# Substitutions in a nanobody against a Kineococcus cupin protein

The target is the (S)-ureidoglycine aminohydrolase cupin domain-containing protein from Kineococcus.

Target sequence: MSWYAGNADLDGADDGGWFFGRFMAGRVPALTSDEVEVKWARLAPGSRDDRWSGPEPQTSLVVLVSGSQRLVFREGEAHLCRPGDYVVWFPGDEHTWQSSETEETTTITVRWPSAVE

Starting nanobody, numbered sequentially along the chain: QVQLQESGGGLVQAGGSLRLSCAASGTISSNSAMGWYRQAPGKERELVASILGKRYTYYADSVKGRFTISRDNAKNTVYLQMNSLKPEDTAVYYCAVRIRSRTQGGGDELYWGQGTQVTVSS

The two are predicted to dock like this:
Amino acid sequence: MSWYAGNADLDGADDGGWFFGRFMAGRVPALTSDEVEVKWARLAPGSRDDRWSGPEPQTSLVVLVSGSQRLVFREGEAHLCRPGDYVVWFPGDEHTWQSSETEETTTITVRWPSAVE
Amino acid sequence: QVQLQESGGGLVQAGGSLRLSCAASGTISSNSAMGWYRQAPGKERELVASILGKRYTYYADSVKGRFTISRDNAKNTVYLQMNSLKPEDTAVYYCAVRIRSRTQGGGDELYWGQGTQVTVSS
């Protein structure tokens, strides 16, 4: 038996919503991976990060679960307005973001790789 | 907190080479991304190269094939080998480290060095 089930709010609590990836090594083997990392984010109304993102050699995908989020890239922006809306970005695609001013926003982020030896 | 110190900048003729180094104080996970940015006078800071682990790299199109990023995790040091330098490469070069955020609602933590000047004369 190698399958595993859990809850992302619980399993990500110590890592800001990150619940799957290399950082789980030594804690939960079933949630440990070098290949991808996954974040379940619950963002209070008005949450934002106006700083341009740093050196990001990974590819990232964010999917809106509820609420709304705006991501601003150098050349344009993406508005995630309904469940299932997504944006993918690649190394060098620096961005900022803002979530809904009026309600909690929930997203799932997948980015890869999580680690490389 | 992470502190970053760049070295290796200077004046060089077009076609020449320089190697930048950036030493990090404190503990940095091999899972943290490190990279180099540059800023020329009157321009926005731009990402030049980044590395995750020892070999997962990104390069801006303007430097691809000429610059090489590498990392020595035992020394907490990232390097930028800059070959075939052009006057357009003249800038202050900044080292950066990105650390995965451990707080809800925050983006990754980003630390910057003080910068080192690279000047390429024609």

All structures and binding effects here are computed estimates that only experiments could confirm.

Trial 1. Does Ser50Arg, in the binder's CDR2, cost us anything in binding to the target? Result: Yes, predicted binding falls sharply, and the starting design remains the incumbent. Ser50 rests against target Pro55, whereas the arginine variant cannot be placed reliably on the target. A charge may be hard to accommodate beside that nonpolar ring.

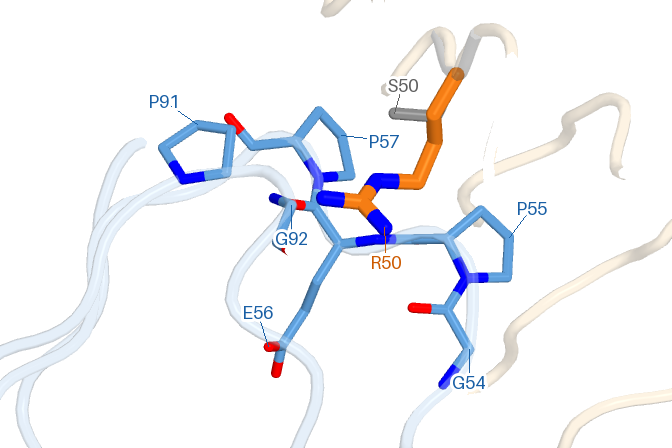
Ser50Arg laid onto the earlier pose near target Pro55 and Pro57, with the old side chain gray, the new one orange and target residues blue. Here and below, any dashes link polar atoms that lie close in one sampled model; the discussion ignores those that don't recur across predictions.

Trial 2. What verdict would you give Ser50Glu in CDR2 together with Arg98Asn in CDR3? Result: Strongly unfavourable; predicted binding goes down, and no credible complex emerges. The pair puts another charge beside target Pro55 and removes an arginine that hydrogen-bonds to the target's Pro55 backbone and Gln58. Either change could be responsible.

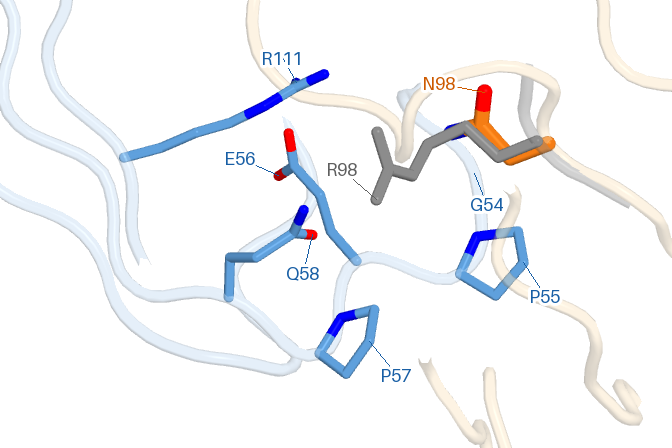
Arg98Asn laid onto the earlier pose, with target Pro55, Glu56, Gln58 and Arg111.

Trial 3. Does the CDR2 variant Tyr58Glu bind more tightly than the incumbent? Result: No; predicted binding is much weaker. The binder's Tyr58 lies against target Pro91 and Gly92, and with glutamate there the binding mode becomes uncertain. A carboxylate probably suits this patch poorly, since it offers no positive partner.

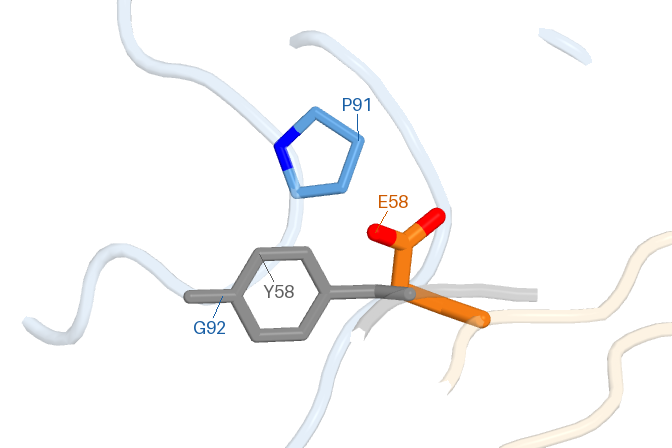
Tyr58Glu beside target Pro91 and Gly92.

Trial 4. Would Met34Phe, Tyr58Thr and Gln104Thr, spread over the three CDRs, disrupt binding? Result: Yes, predicted binding is severely disrupted. In the incumbent, Met34 only grazes target Pro55, Tyr58 covers target Pro91 and Gly92, and Gln104 leans on target Gly16. The variant has no dependable pose, and the damage cannot be assigned to any one substitution.

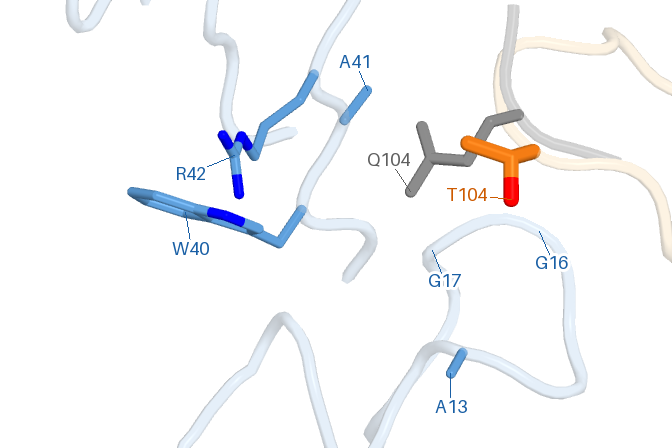
Gln104Thr near target Gly16, Gly17 and Trp40.

Trial 5. Should the CDR3 pair Arg98Phe and Leu110Phe be avoided? Result: Yes, predicted binding drops steeply, with no convincing placement of the binder. Phenylalanine cannot make Arg98's hydrogen bonds to the target's Pro55 backbone and Gln58, and it adds bulk where Leu110 meets target Gly54. Rigid rings may crowd this target loop, though neither is tested alone.

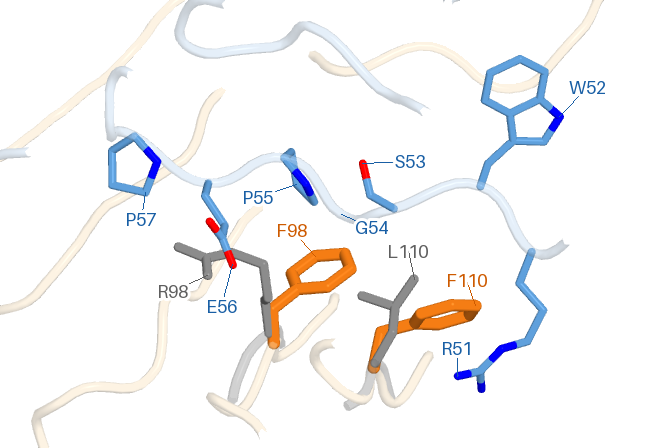
Arg98Phe and Leu110Phe along the target stretch from Arg51 to Pro57.

Trial 6. Do Asn31Ser in CDR1 and Thr103Ile in CDR3 cost us anything in binding? Result: No, the pair gains predicted binding and becomes the incumbent. Both positions stay at the fringe, 31 near target Arg22 and 103 near target Gly16, so their own contacts do not explain the gain.

Elsewhere, binder Arg100 gains a salt bridge to target Glu37, while also nearing the like charge of target Arg111, and binder Gly105 forms a backbone hydrogen bond with target Gly16. Binder Tyr37 and Ala96 lose contacts. The benefit may come from CDR3 settling differently.

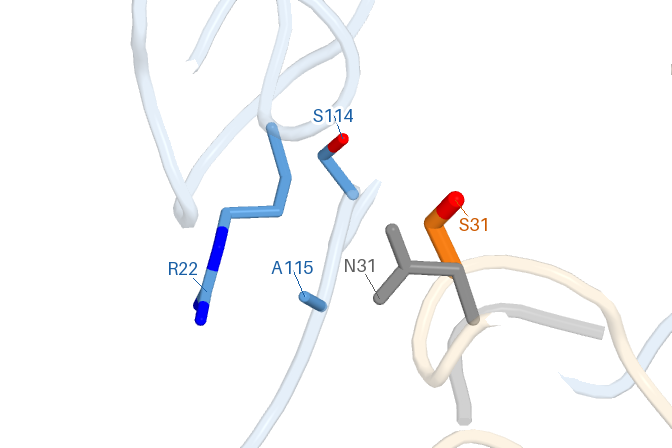
Asn31Ser near target Arg22, Ser114 and Ala115.

Trial 7. What verdict would you give Gln104Pro in CDR3? Result: Strongly unfavourable; predicted binding goes down. In the incumbent, Gln104 hydrogen-bonds to the backbone of target Gly17 and Trp40. Proline has no hydrogen-bond donor and merely brushes target Gly16, and the binder's neighbouring Gly105 loses its bond to that residue. The ring probably also restricts the shape this loop needs.

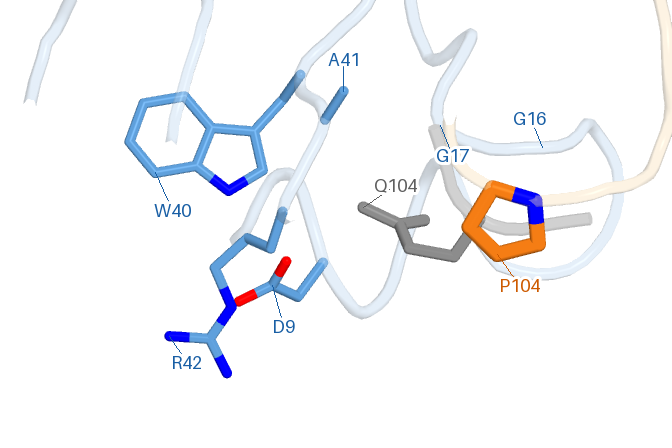
Gln104Pro with target Gly16, Gly17 and Trp40.

Trial 8. Does the CDR2 variant Leu52Tyr bind more tightly than the incumbent? Result: No; predicted binding is far weaker. Leu52 fits against target Gln58 and Pro113. Tyrosine keeps these contacts, reaches target Pro57, and hydrogen-bonds to the target's Glu37, Gln58 and Ser114 backbone. The richer contacts do not explain the loss, although burying a larger, more polar group may carry a cost.

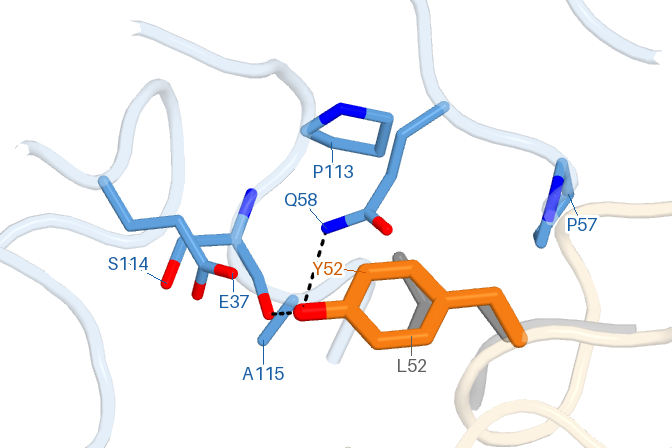
Leu52Tyr among target Glu37, Gln58, Pro113 and Ser114.

Trial 9. Would Ser30Pro in CDR1 with Leu110Met in CDR3 disrupt binding? Result: No, predicted binding looks undisturbed, and the incumbent stays. Position 30 only skims target Ala115 with either side chain. Methionine keeps leucine's contact with target Gly54 and extends to Pro55, as might be expected of a flexible hydrophobic residue of similar size.

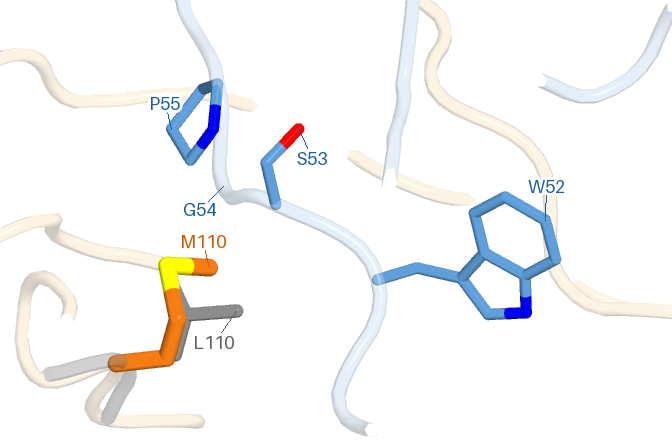
Leu110Met beside target Gly54 and Pro55.

Trial 10. Should Gly107Ser in CDR3 be avoided? Result: No, it boosts predicted binding and joins the incumbent. Glycine hardly reaches target Asp49 and Trp97, whereas serine hydrogen-bonds to both. Its small hydroxyl can donate to a carboxylate and accept from an indole, which plausibly explains the gain. Binder Gln104 also shifts, trading its backbone partner on the target from Gly17 to Arg42 and settling against Ala41.

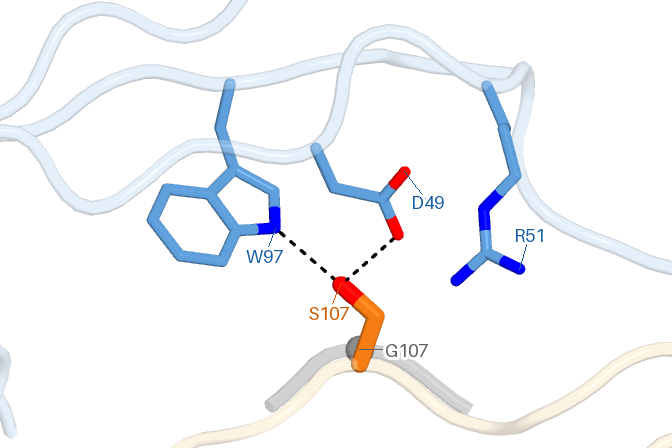
Gly107Ser with target Asp49, Arg51 and Trp97.

Trial 11. Does Arg98Glu in CDR3 cost us anything in binding? Result: No cost; predicted binding holds, and the incumbent keeps its arginine. Glutamate still touches target Pro55 but gives up the hydrogen bonds to that backbone and to target Gln58. It also exchanges a like-charge neighbour, target Arg111, for another, target Glu56. Binder Ser50 picks up a bond to the Pro55 backbone, which may compensate. A positive charge at 98 appears dispensable.

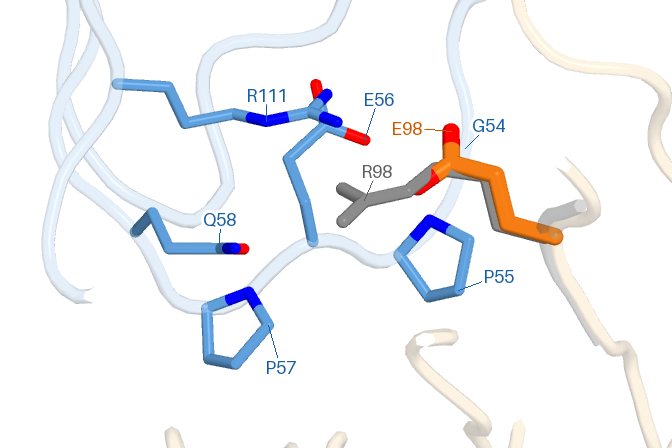
Arg98Glu with target Pro55, Glu56, Gln58 and Arg111.

Trial 12. What verdict would you give the CDR3 pair Arg100Tyr and Ser101Asp? Result: Strongly unfavourable; predicted binding goes down. Arg100 lies along target Asp15, Trp18 and Phe23 and forms a salt bridge with Glu37. Tyrosine abandons these for target Gln58 and Arg111. Asp101 meanwhile loses serine's backbone bond to target Gly16 and finds no lasting partner. Either loss could loosen CDR3.

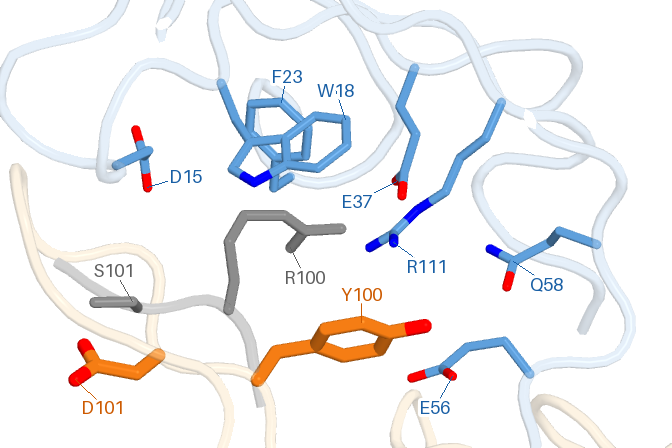
Arg100Tyr and Ser101Asp near target Trp18, Phe23, Glu37 and Gln58.

Trial 13. Does a variant with Arg55Phe in CDR2 and Arg100Val and Ser101Lys in CDR3 bind more tightly than the incumbent? Result: No; predicted binding is much weaker. Phe55 sits closer to target Glu117 than arginine does, but the short, uncharged Val100 loses the target's Trp18, Phe23 and Glu37. Lys101 drops the backbone bond to target Gly16. The resemblance to trial 12 points to positions 100 and 101, without separating them.

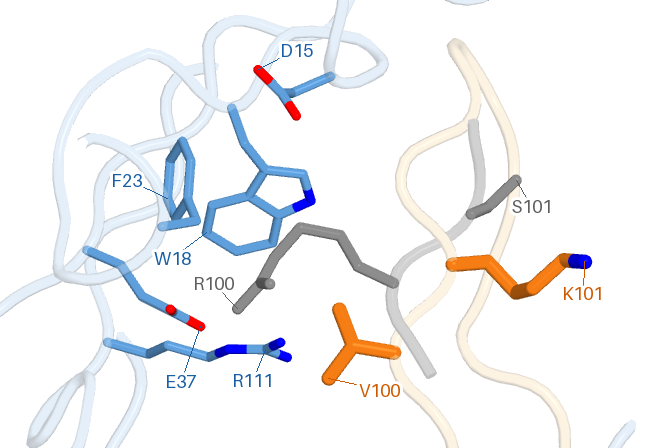
Arg100Val and Ser101Lys near target Trp18, Phe23 and Glu37.

Trial 14. Would Gly106Arg in CDR3 disrupt binding? Result: No, predicted binding is about the same, and glycine is retained. Either residue hydrogen-bonds to target Lys39 through its own backbone. The arginine side chain adds no contact, which suggests that the main chain does the work here.

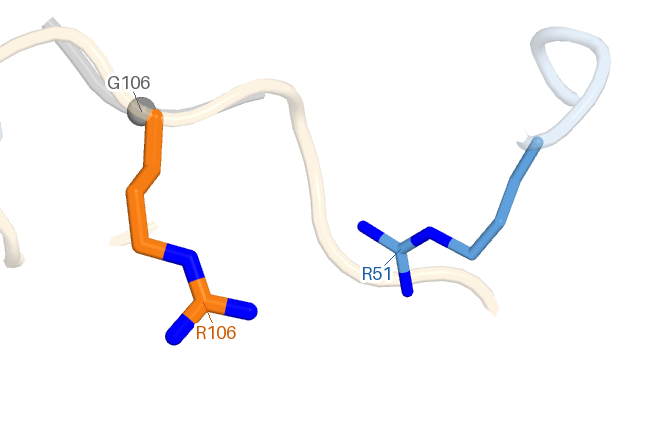
Gly106Arg near target Arg51.

Trial 15. Should Ser50Trp and Tyr58Arg in CDR2, combined with Arg100Lys in CDR3, be avoided? Result: No, they boost predicted binding, and all three enter the incumbent. Where serine rests on target Pro55, Trp50 hydrogen-bonds to its backbone. Arg58 gives up most of tyrosine's contact with target Pro57, Pro91 and Gly92. Lys100 leaves target Asp15 but preserves the Trp18 and Phe23 packing and the Glu37 salt bridge.

Binder Arg55 and Tyr56 also gain bonds to the target backbone at Val116 and Pro57, respectively, while binder Glu44 loses its salt bridge to target Arg74. No single substitution can take the credit, but position 50 evidently has room for bulk, and 58 need not be aromatic.

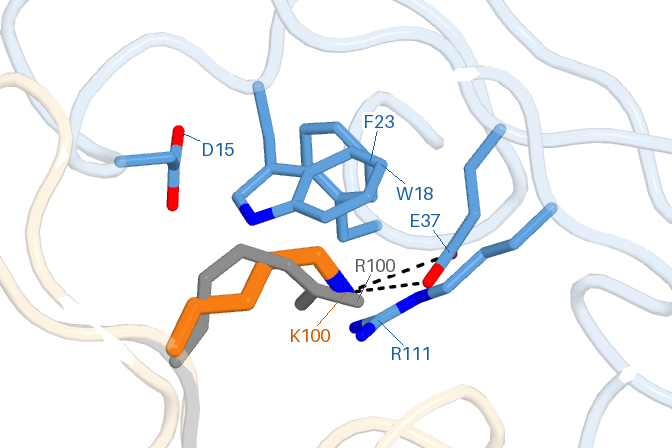
Arg100Lys with target Trp18, Phe23, Glu37 and Arg111.

Trial 16. Do Leu52Phe in CDR2 and Ile103Leu and Asp108Asn in CDR3 cost us anything in binding? Result: Yes, much of the predicted binding is lost, and no trustworthy pose remains. Leu52 nestles against target Gln58 and Pro113 to Ala115, where a ring may fit poorly, as trial 8 hints. Asparagine also removes the charge behind Asp108's salt bridge to target Arg111. Ile103 is only marginally in contact with target Gly16, though its replacement cannot be cleared of blame.

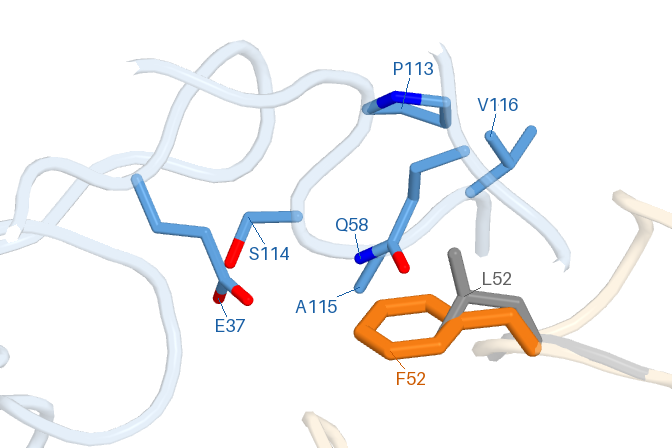
Leu52Phe laid onto the earlier pose, with target Gln58, Pro113, Ser114 and Ala115.

Trial 17. What verdict would you give Gly105Leu in CDR3? Result: Strongly unfavourable; predicted binding goes down. The backbone of Gly105 hydrogen-bonds to target Gly16 and Lys39. Leucine keeps the Lys39 bond but only presses against Gly16, and distant contacts, such as binder Ser30 with target Glu117, disappear. Glycine's small size and flexibility probably allow a close approach that a side chain obstructs.

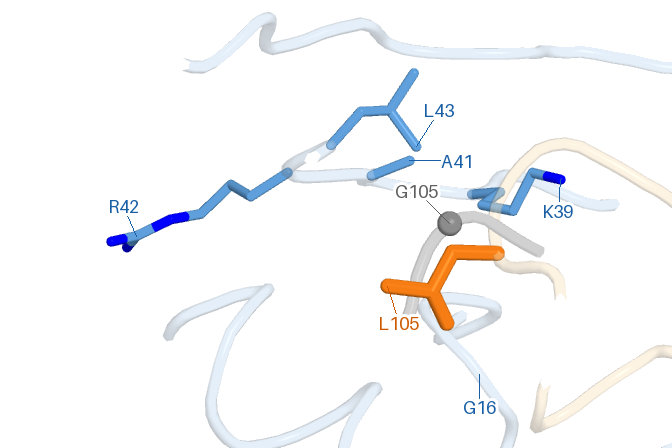
Gly105Leu beside target Gly16 and Lys39.

Trial 18. Does a variant with Ala33Pro, Leu52Gln and Arg98Thr, one in each CDR, bind more tightly than the incumbent? Result: No; predicted binding is far weaker. Pro33 keeps alanine's contact with target Pro57. Gln52 hydrogen-bonds to target Gln58 but leaves Pro113 and Ser114, while Thr98 loses arginine's bonds to the target backbone at Ser53 and Pro55. Since glutamate is tolerated at 98 in trial 11, suspicion leans toward position 52, but nothing here isolates it.

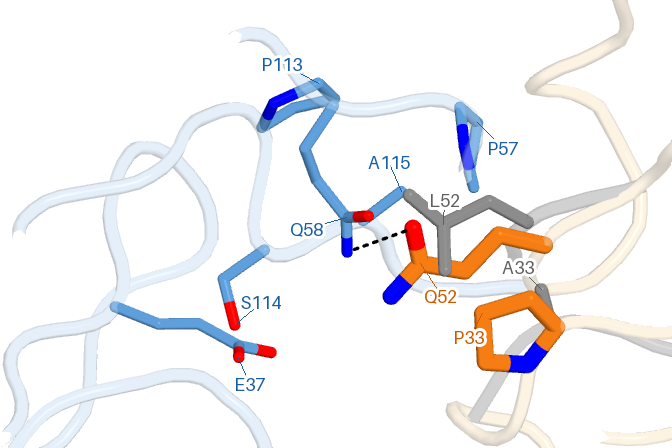
Leu52Gln and Ala33Pro near target Pro57, Gln58, Pro113 and Ala115.

Trial 19. Would Gly53Phe in CDR2 disrupt binding? Result: Yes, predicted binding is badly disrupted. Gly53 lies lightly against target Ala115 to Glu117, and phenylalanine finds only glancing contact with target Arg22 and Ala115. Binder Ser30, Ser31 and Ala33 lose their respective contacts with target Glu117, Arg22 and Pro57, so the ring may displace the neighbouring CDR1.

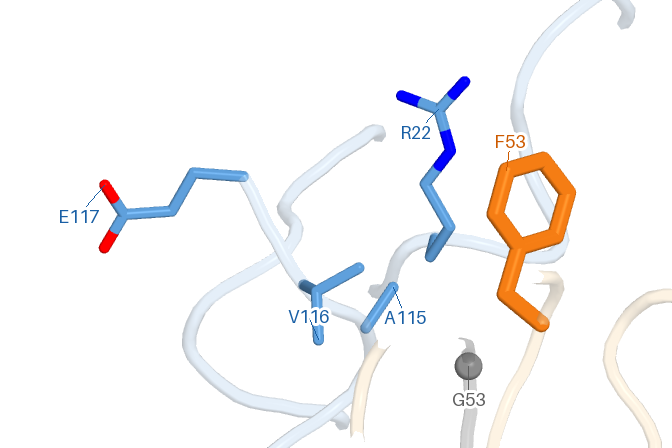
Gly53Phe near target Arg22, Ala115, Val116 and Glu117.

The best design overall is that of trial 15, carrying Asn31Ser, Ser50Trp, Tyr58Arg, Arg100Lys, Thr103Ile and Gly107Ser. It is predicted to bind far better than the start, with a confidently modelled interface.

Final sequence: QVQLQESGGGLVQAGGSLRLSCAASGTISSSSAMGWYRQAPGKERELVAWILGKRYTRYADSVKGRFTISRDNAKNTVYLQMNSLKPEDTAVYYCAVRIKSRIQGGSDELYWGQGTQVTVSS

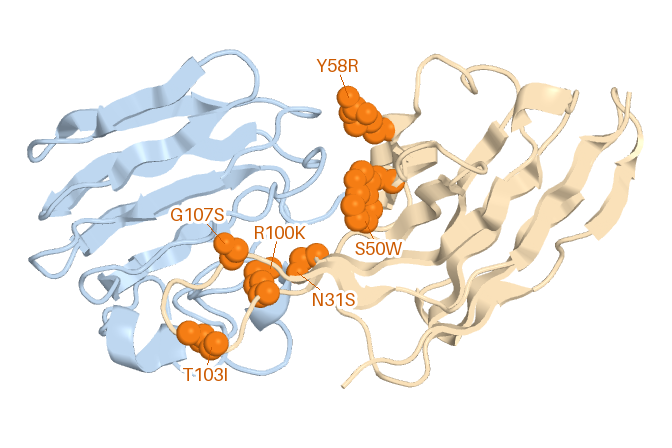
The whole final complex, with the target pale blue, the binder pale orange and side chains that differ from the start as orange spheres.

The predictions favor a binder whose CDR3 follows the target closely and makes well-matched polar contacts. Position 100 suits a long, positive side chain that lies on target Trp18 and Phe23 and reaches Glu37. Binder Ser101, Gln104 and Gly105 hold the target backbone at Gly16, Trp40 and Arg42, and binder Asp108 and Glu109 pair with target Arg111 and Arg51. The clearest single gain is serine at 107, bonding to target Asp49 and Trp97.

In CDR2, the predictions favor leucine at 52 against target Gln58 and Pro113 to Ala115, and an uncharged residue at 50 beside target Pro55, with tryptophan in the best design. Binder residues 54 to 56 hold the target's C-terminal tail. Positions 30, 98, 106 and 110 show some latitude.

The substitutions to avoid, on these predictions, are arginine at 50, tyrosine at 52, glutamate at 58, proline at 104, and bulky replacements for Gly53 or Gly105. Glutamate at 50, other replacements at 52, and losing the charge at 100 or 108 are also suspect, though they are tested only alongside other changes.